# Editing a nanobody against a Paenibacillus DUF3006 protein

The target is a DUF3006 domain-containing protein from Paenibacillus, possibly just one domain of it, and the binder is a 126-residue nanobody. Every structure and every change in binding described here is computed, not measured.

Target sequence: MRKGIIDRIEGEYAVIEFDGKTEDVLRSELPAEVKAGDTLVFGEGKVIIDTEATASRKEEIDSLMDELFEE

Starting nanobody: QVQLQESGGGLVMTGGSLRLSCAVSGRIDDNYAMAWFRQAPGKEREFVSGMSWSDDKTYSADSVKDRFTISRDKTKNTVYLQMNSLKPEDTAVYYCAALKFTPRTRDNGIRISPYWGQGTQVTVSS

Predicted starting complex, target first:
């Protein structure tokens, strides 16, 4: 099982970070609803969005925003 | 890459108002925060106001909280700072910033990557 995080979407490609390195992956190879920040799991010839991991990372970003801008 | 261009600065009398604009070139998504900073001569750059790109949550320094309002227009890819009741101590170069939050796969860390505009001068005279 391989995990990636979508850094950004550029036209027909998603730029996905895998273990510190980015790769361009065709959007047609991914679930249609993917967006930047989504955590994806690749395995057994399929790709799924890890919604729990995605939500957890978003919550971390919101907390960092609070810490960075408070005070 | 994200590029930022501020406009709307100028000279204004104490008690006056100005609206700064920050045009954003490039793709902005829900993992960005937008902010305004300012730097007066001889002082360090300080936070003024910020907001998440994805929702309406905003942040402001105590010194400007009741007078300045940050907002954005997603269709124009533009961030604004409405400055009311201006005081001489608000005189500074105002910088727009975009902060990209990048989650990492290896750990639970989040990388923060700042992008800065070139600044716009605001001068408040008495």
């Amino acid at each position: 099982m391989r995990k990636g995080i979508i850094d950004r979407i550029e036209g027909e490609y998603a730029v996905i970070e895998f273990d510190g390195k980015t790769e361009d992956v065709l959007r047609s190879e991914l679930p249609a609803e993917v967006k930047a920040g989504d955590t994806l799991v690749f395995g057994e010839g399929k790709v799924i969005i890890d919604t729990e991991a995605t939500a957890s990372r978003k919550e971390e970003i919101d907390s960092l925003m609070d810490e960075l801008f408070e005070e | 890459q994200v590029q930022l261009q501020e406009s709307g600065g100028g000279l204004v009398m104490t008690g006056g108002s100005l609206r700064l604009s920050c045009a954003v070139s490039g793709r902005i998504d829900d993992n960005y925060a937008m902010a305004w900073f300012r730097q007066a001569p001889g002082k360090e750059r300080e936070f003024v106001s910020g907001m998440s790109w994805s929702d309406d949550k905003t942040y402001s320094a105590d010194s400007v909280k009741d007078r300045f309002t940050i907002s954005r227009d997603k269709t124009k890819n533009t961030v604004y700072l409405q400055m009311n009741s201006l005081k001489p101590e608000d005189t500074a170069v105002y910088y727009c910033a975009a902060l990209k939050f990048t989650p990492r796969t290896r750990d639970n860390g989040i990388r923060i990557s700042p992008y800065w505009g070139q600044g716009t001068q605001v001068t408040v005279s008495s």

Residues are numbered sequentially along each chain, without an antibody numbering scheme.

The starting design sits across two surfaces. On the target's helical side, the nanobody's CDR3 residues Phe101 and Ile110 rest against a hydrophobic stretch around Ile61 and Leu64. The target's Met65 and Phe69 meet side chains from the CDR loops and framework, while its Asp66 pairs with Lys57 and Tyr59 of CDR2. On the strand side, CDR3 reaches the target's Ile5, Asp7 and Glu17, along with Asp19 in a loop. CDR3 backbone also hydrogen-bonds to the target's Arg57.

## Variant 1: K100F

The sequence containing K100F is predicted to bind more loosely than the starting design. Lys100 in CDR3 forms a salt bridge with the target's Asp7, near the like-charged Arg8. A bulky, nonpolar ring may suit this charged spot poorly, though the variant has no reliable pose to confirm it.

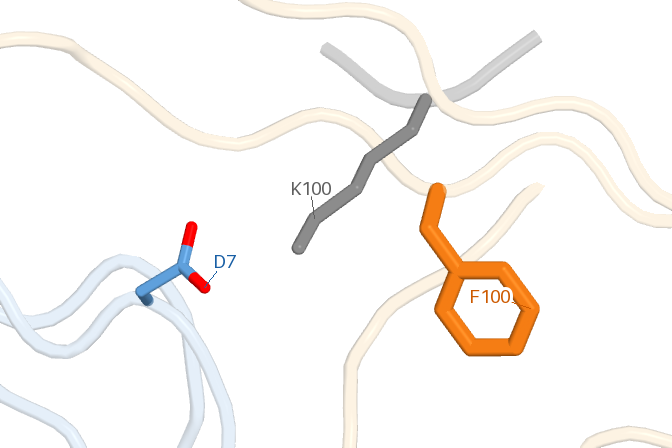
K100F beside the target's Asp7, with the old side chain in gray, the new one in orange and the target in blue. Dashes in these pictures mark polar contacts in a single prediction; the text goes by what most predictions agree on, which may be fewer bonds.

## Variant 2: T105G and R106S

Versus the starting design, T105G with R106S is predicted to bind worse. In CDR3, Thr105 packs against the target's Gly4, Ile5 and Glu17 and hydrogen-bonds to Glu17 and the Asp19 backbone. Arg106 makes a salt bridge with that same aspartate. The variant cannot be placed confidently; glycine may give up useful packing and loosen the loop, but the edits are not separated.

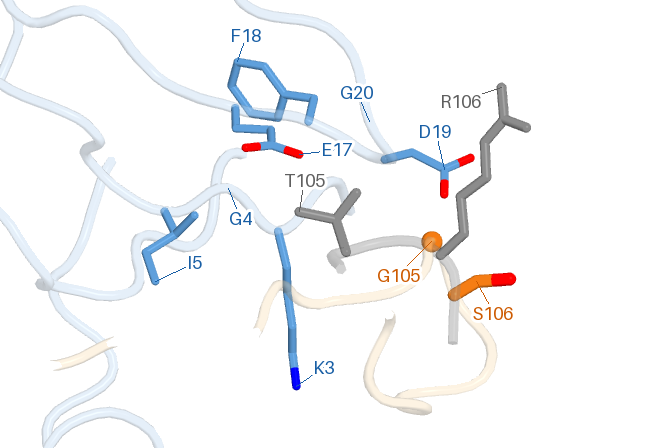
T105G and R106S near the target's Gly4, Ile5, Glu17 and Asp19.

## Variant 3: F101M

The computed verdict on F101M is reduced binding. Phe101 in CDR3 lies against the target's Ile61, Leu64, Met65 and Leu68. Methionine is also hydrophobic, yet no dependable pose emerges, suggesting that a broad, rigid ring fills this surface better than a flexible chain.

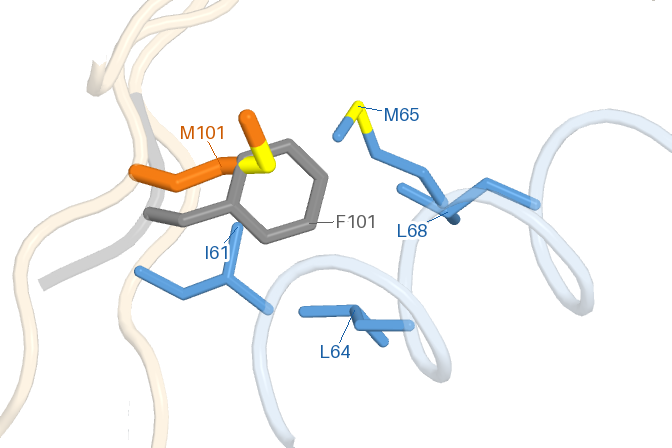
F101M among the target's Ile61, Leu64, Met65 and Leu68.

## Variant 4: D29E and Y59D

With D29E and Y59D, binding is expected to decrease. Asp29 in CDR1 touches the target's Ala36, while Tyr59 in CDR2 covers the target's Met65, Asp66 and Phe69 and hydrogen-bonds to Asp66. The new pose is uncertain. Trading that ring for an acid beside another acid is a plausible cause, although D29E may contribute.

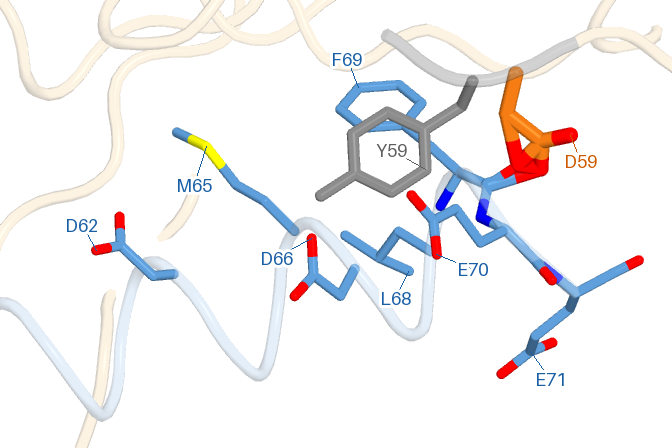
Y59D near the target's Met65, Asp66 and Phe69.

## Variant 5: R106H and I110L

The binder bearing R106H and I110L is predicted to stick less well than the starting design. Both sites are in CDR3: Arg106 pairs with the target's Asp19, and Ile110 nestles against its Glu60, Ile61 and Leu64. Histidine is shorter and mostly uncharged, and leucine branches differently. Without a trustworthy pose, either could be responsible.

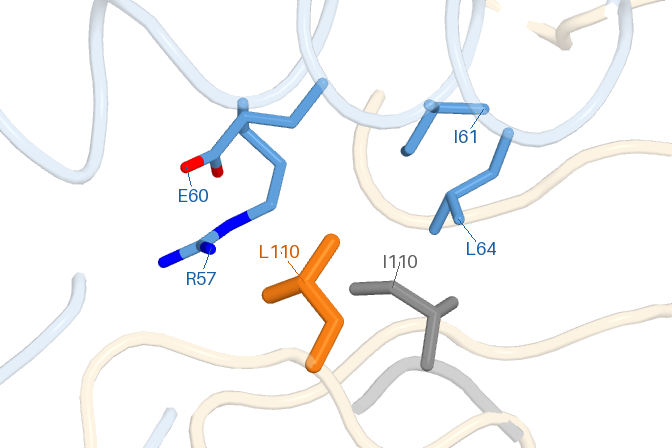
I110L beside the target's Glu60, Ile61 and Leu64.

## Variant 6: L99H

The sequence containing L99H is predicted to bind more tightly. At the base of CDR3, Leu99 packs against the target's Phe69, whereas His99 leans on its Leu68. A flat ring may fit this end of the helix better, enough to outweigh the hydrogen bond lost between the nanobody's Arg106 and the target's Asp19 backbone. L99H is carried forward.

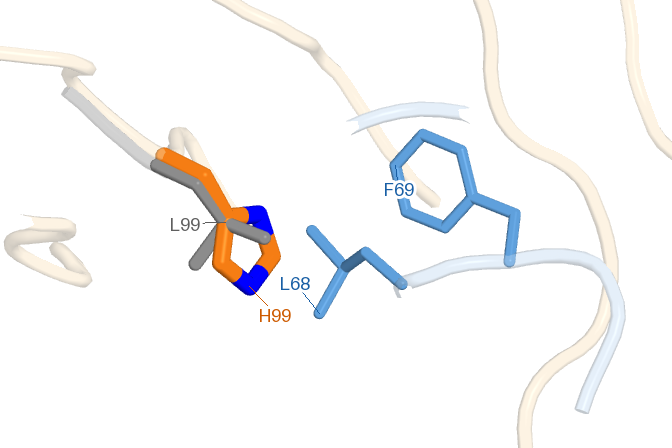
L99H beside the target's Leu68 and Phe69.

## Variant 7: T105L and R106A

Versus the best design so far, T105L with R106A is predicted to bind better. Leu105 gives up threonine's side-chain hydrogen bonding but packs along the target's Lys3, Gly4 and Ile5, keeping the backbone bond to Glu17. Ala106 loses the salt bridge to the target's Asp19 and bonds to Glu17 through its own backbone. Nonpolar packing and backbone bonds appear to more than replace the lost polar contacts. Both edits are kept.

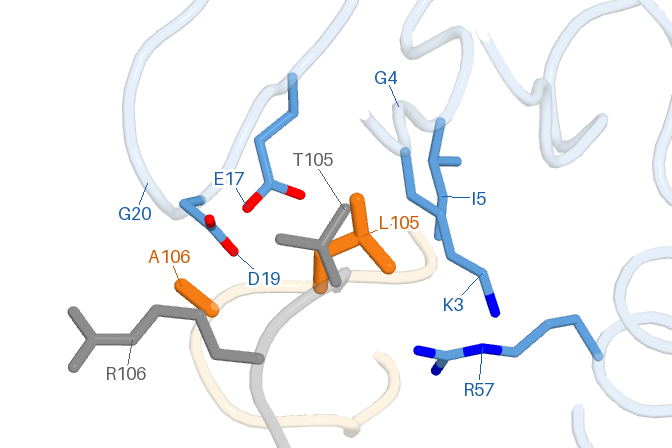
T105L and R106A near the target's Lys3, Gly4, Ile5, Glu17 and Asp19.

## Variant 8: A33Y and H99V

The computed verdict on A33Y with H99V is greatly reduced binding. Ala33 in CDR1 sits against the target's Met65 and Phe69, and the nanobody's His99 against the target's Leu68. No convincing pose is found. Valine may be too short to replace the ring, or tyrosine's hydroxyl may be unwelcome on this nonpolar patch.

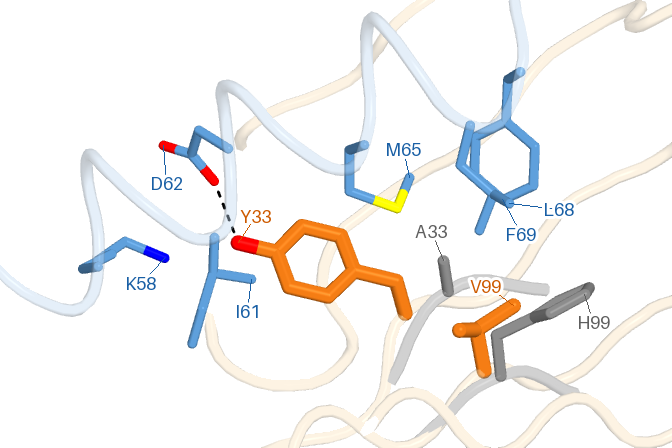
A33Y and H99V near the target's Met65, Leu68 and Phe69.

## Variant 9: L105R and N108D

Once L105R and N108D are introduced, binding is expected to fall sharply. Leu105 covers the target's strand around Ile5, and Asn108, also in CDR3, hydrogen-bonds to the target's Arg57. Arginine would put a positive charge near the target's Lys3. That might outweigh any attraction between the new aspartate and Arg57, but the pose is too uncertain to tell.

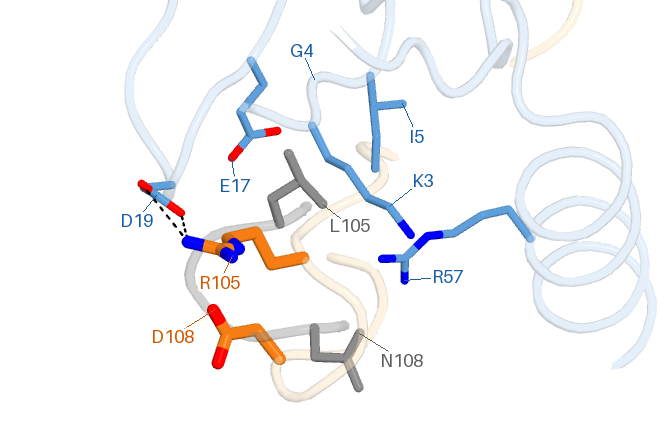
L105R and N108D near the target's Lys3, Ile5, Glu17 and Arg57.

## Variant 10: P103L and I112L

The binder bearing P103L and I112L is predicted to stick far worse than the best design so far. In CDR3, Pro103 tucks against the target's Ile5, Gly37 and Arg57, while Ile112 only grazes its Leu64. The variant has no well-defined placement. Losing proline's compact shape and backbone restraint seems the likelier cause, though neither edit is tested alone.

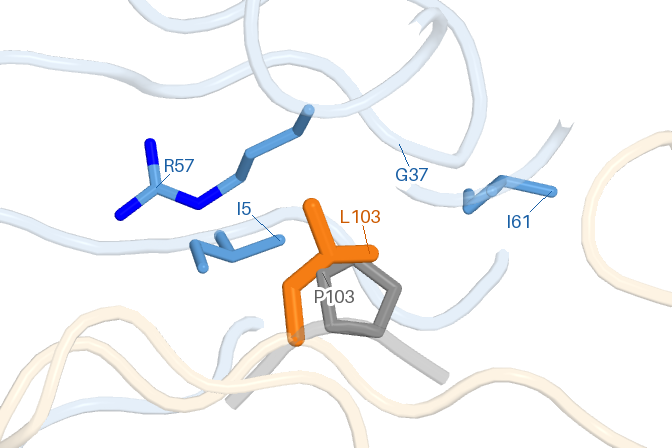
P103L among the target's Ile5, Gly37, Arg57 and Ile61.

## Variant 11: D29L and A35S

The sequence containing D29L and A35S is predicted to bind much more loosely. In CDR1, Asp29 now just brushes the target's Ala36, and Ala35 packs against its Phe69. Serine would bring a hydroxyl to a nonpolar contact, but these modest contacts do not explain so large a drop, and the pose is unresolved.

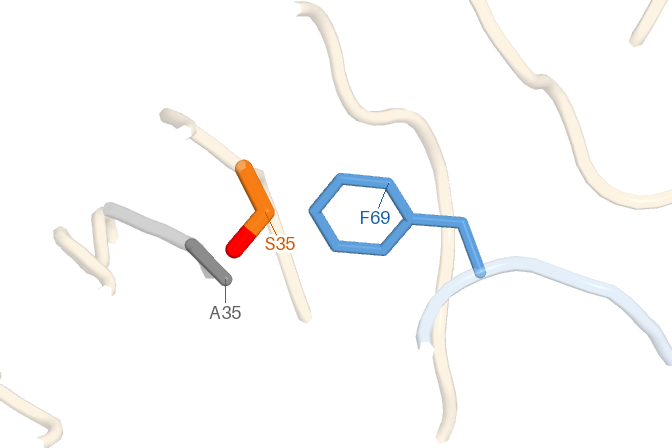
A35S beside the target's Phe69.

## Variant 12: A33N and I110V

Versus the best design so far, A33N with I110V is predicted to bind far worse. Asparagine puts a polar amide where Ala33 meets the target's Met65 and Phe69. Valine shortens the side chain that rests on the target's Glu60, Ile61 and Leu64. Either could weaken packing on the helix, and no reliable pose distinguishes them.

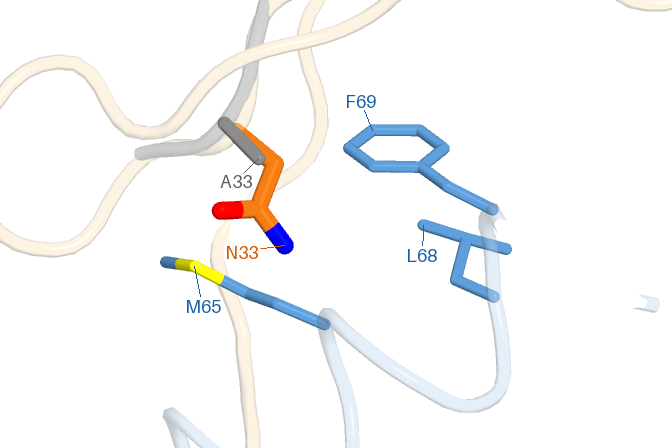
A33N near the target's Met65, Leu68 and Phe69, with the variant laid onto the earlier design's pose.

## Variant 13: H99Y and K100R

The computed verdict on H99Y with K100R is improved binding. Tyr99 spans the target's Leu68 and Phe69, where histidine reaches only Leu68. Arg100 keeps the salt bridge to the target's Asp7 and adds a hydrogen bond to its backbone, despite lying close to Arg8. The nanobody's Tyr59 also regains packing on the target's Met65. The larger ring and the extra bond could each help, and both edits are carried forward.

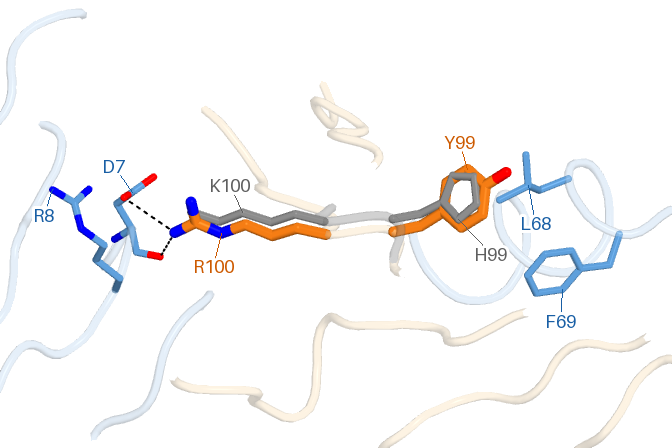
H99Y and K100R with the target's Asp7, Arg8, Leu68 and Phe69.

## Variant 14: Y32W and S113E

With Y32W and S113E, binding is expected to stay about level. Either ring at position 32 in CDR1 only skims the target's Met65, and position 113 in CDR3 makes no lasting contact before or after. Elsewhere, the nanobody's Asp30 gains a salt bridge to the target's Lys35, while Asn31 loses its bond to the target's Ala36 backbone and Leu105 leaves the target's Gly4. These shifts may cancel, and the edits are not kept.

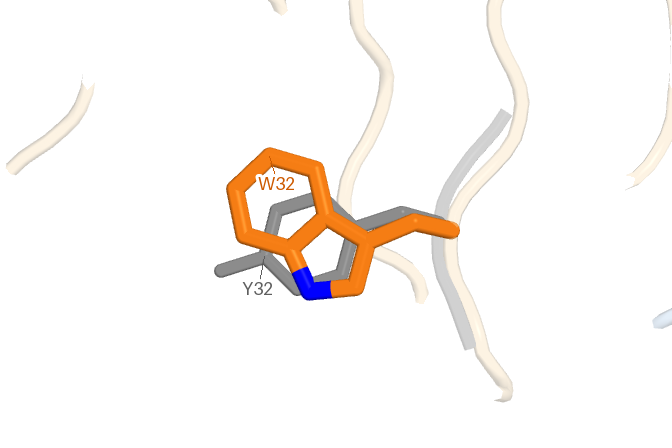
Y32W, with no target residue close enough to be drawn.

## Variant 15: A33F

The binder bearing A33F is predicted to stick about as well as the best design so far. Like alanine, Phe33 packs against the target's Met65 and Phe69. The nanobody's Ala35 and Tyr99 lose contact with the target's Phe69 and Leu68 respectively, while Phe101 picks up Leu68, Pro103 reaches the target's Ile61, and Asp30 forms a backbone bond to the target's Lys58. The ring seems to redistribute contacts without net gain, so alanine stays.

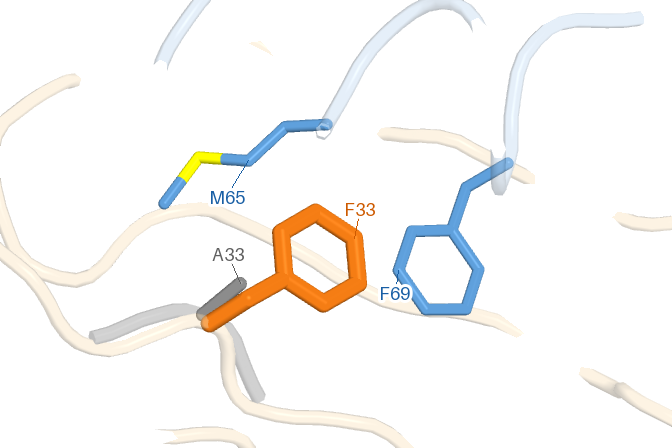
A33F beside the target's Met65 and Phe69.

## Variant 16: A33F and G109K

The sequence containing A33F and G109K is predicted to bind far more loosely. Phe33 packs as in variant 15, where it is neutral alone, which points to G109K. Gly109 in CDR3 hydrogen-bonds through its backbone to the target's Arg57; Lys109 makes no stable contact, and the nanobody's Pro103 also leaves the target's Gly37. Lysine may distort a turn that needs glycine, or be repelled by the arginine.

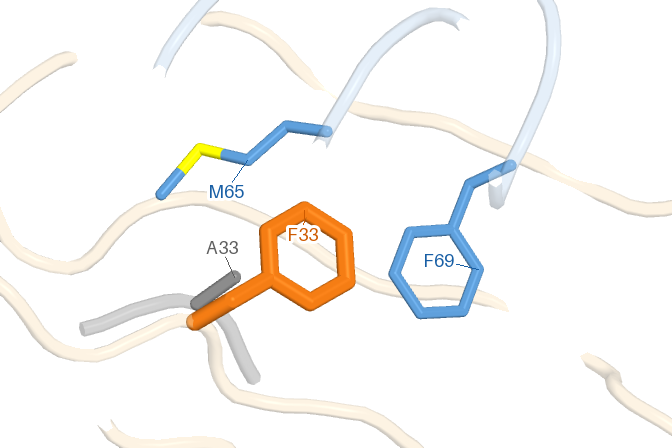
A33F against the target's Met65 and Phe69.

## Variant 17: T102Y

Versus the best design so far, T102Y is predicted to bind far worse. Thr102 in CDR3 scarcely meets the target's Asp7, whereas Tyr102 packs against it, and the nanobody's Arg100 is no longer near the target's Arg8. Neither change explains the loss. One possibility is that the ring shields the charged aspartate from water without compensating for it.

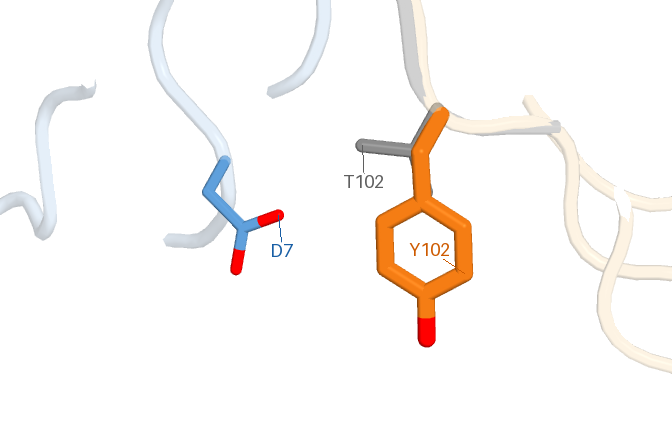
T102Y beside the target's Asp7.

## Variant 18: Y59R and N108I

The computed verdict on Y59R with N108I is greatly reduced binding. Arg59 still touches the target's Met65 and Phe69 and forms a salt bridge with Asp66, but the nanobody's Lys57 loses its own bridge there. Position 108 trades a faint contact with the target's Arg57 for one with Leu64. The whole pose shifts: the nanobody's Ala33 leaves the target's Phe69, and Asn31 switches its hydrogen bonding from the target's Ala36 backbone to that of Ile6 and Asp7. The new salt bridge may merely displace the old one, though either edit could drive the shift.

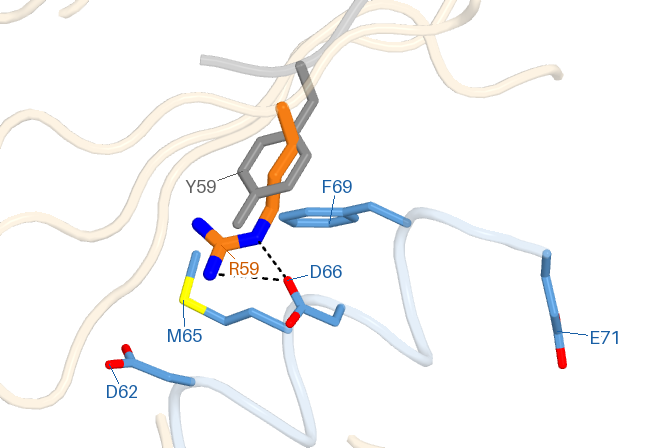
Y59R near the target's Met65, Asp66 and Phe69.

## Variant 19: R100G and R104L

Once R100G and R104L are introduced, binding is expected to stay roughly level. Gly100 abandons the target's Asp7 but also removes the like charge near Arg8. Leu104, also in CDR3, keeps the backbone bond to the target's Arg57 and adds packing on Glu17. The nanobody's Pro103 gains the target's Ile61, while Ser52 loses the target's Met65. The Asp7 salt bridge therefore seems dispensable, or is offset by the new packing. Neither edit is kept.

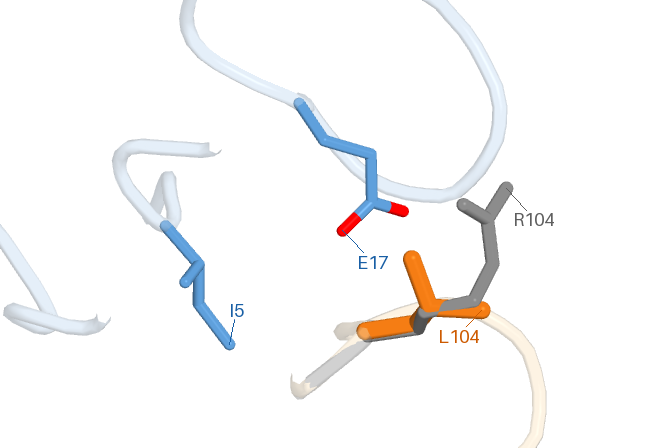
R104L near the target's Ile5 and Glu17.

## The final design

The best design overall is variant 13, which differs from the start by L99Y, K100R, T105L and R106A, all in CDR3. It is predicted to bind far better than the start, with a confidently modelled interface.

Final sequence: QVQLQESGGGLVMTGGSLRLSCAVSGRIDDNYAMAWFRQAPGKEREFVSGMSWSDDKTYSADSVKDRFTISRDKTKNTVYLQMNSLKPEDTAVYYCAAYRFTPRLADNGIRISPYWGQGTQVTVSS

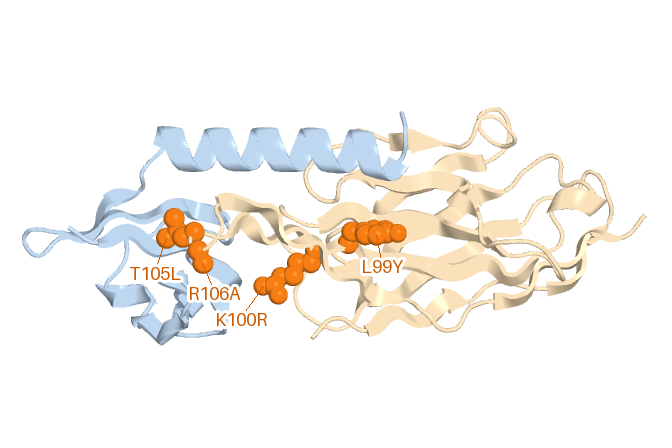
The final complex, with the target in pale blue, the binder in pale orange and the side chains that differ from the start as orange spheres.

## What this target wants from a binder

On the target's helix, from Ile61 to Phe69, the predictions favor well-fitted hydrophobic cover: aromatic rings at nanobody positions 99 and 101, supported by Tyr59, Ile110, Ala33 and Ala35. Position 33 also tolerates phenylalanine. The nanobody's Lys57 and Tyr59 supply polar partners for the target's Asp66.

Along the strands, they favor leucine at 105 together with alanine at 106, covering the target's Lys3 to Ile5 and bonding to Glu17 through the backbone. A salt bridge to the target's Asp19 is not required. Arginine at 100 suits the target's Asp7, although glycine is tolerated alongside R104L. Near the target's Arg57, they favor keeping the nanobody's Gly109 and probably Pro103, which may hold the loop in shape.

The clearest things the predictions disfavor are phenylalanine at 100, methionine at 101, tyrosine at 102 and lysine at 109. Charged residues at 59 or 105, polar ones at 33 or 35, and replacements for Ile110 also fare poorly, but only ever alongside another edit, so those warnings are less certain.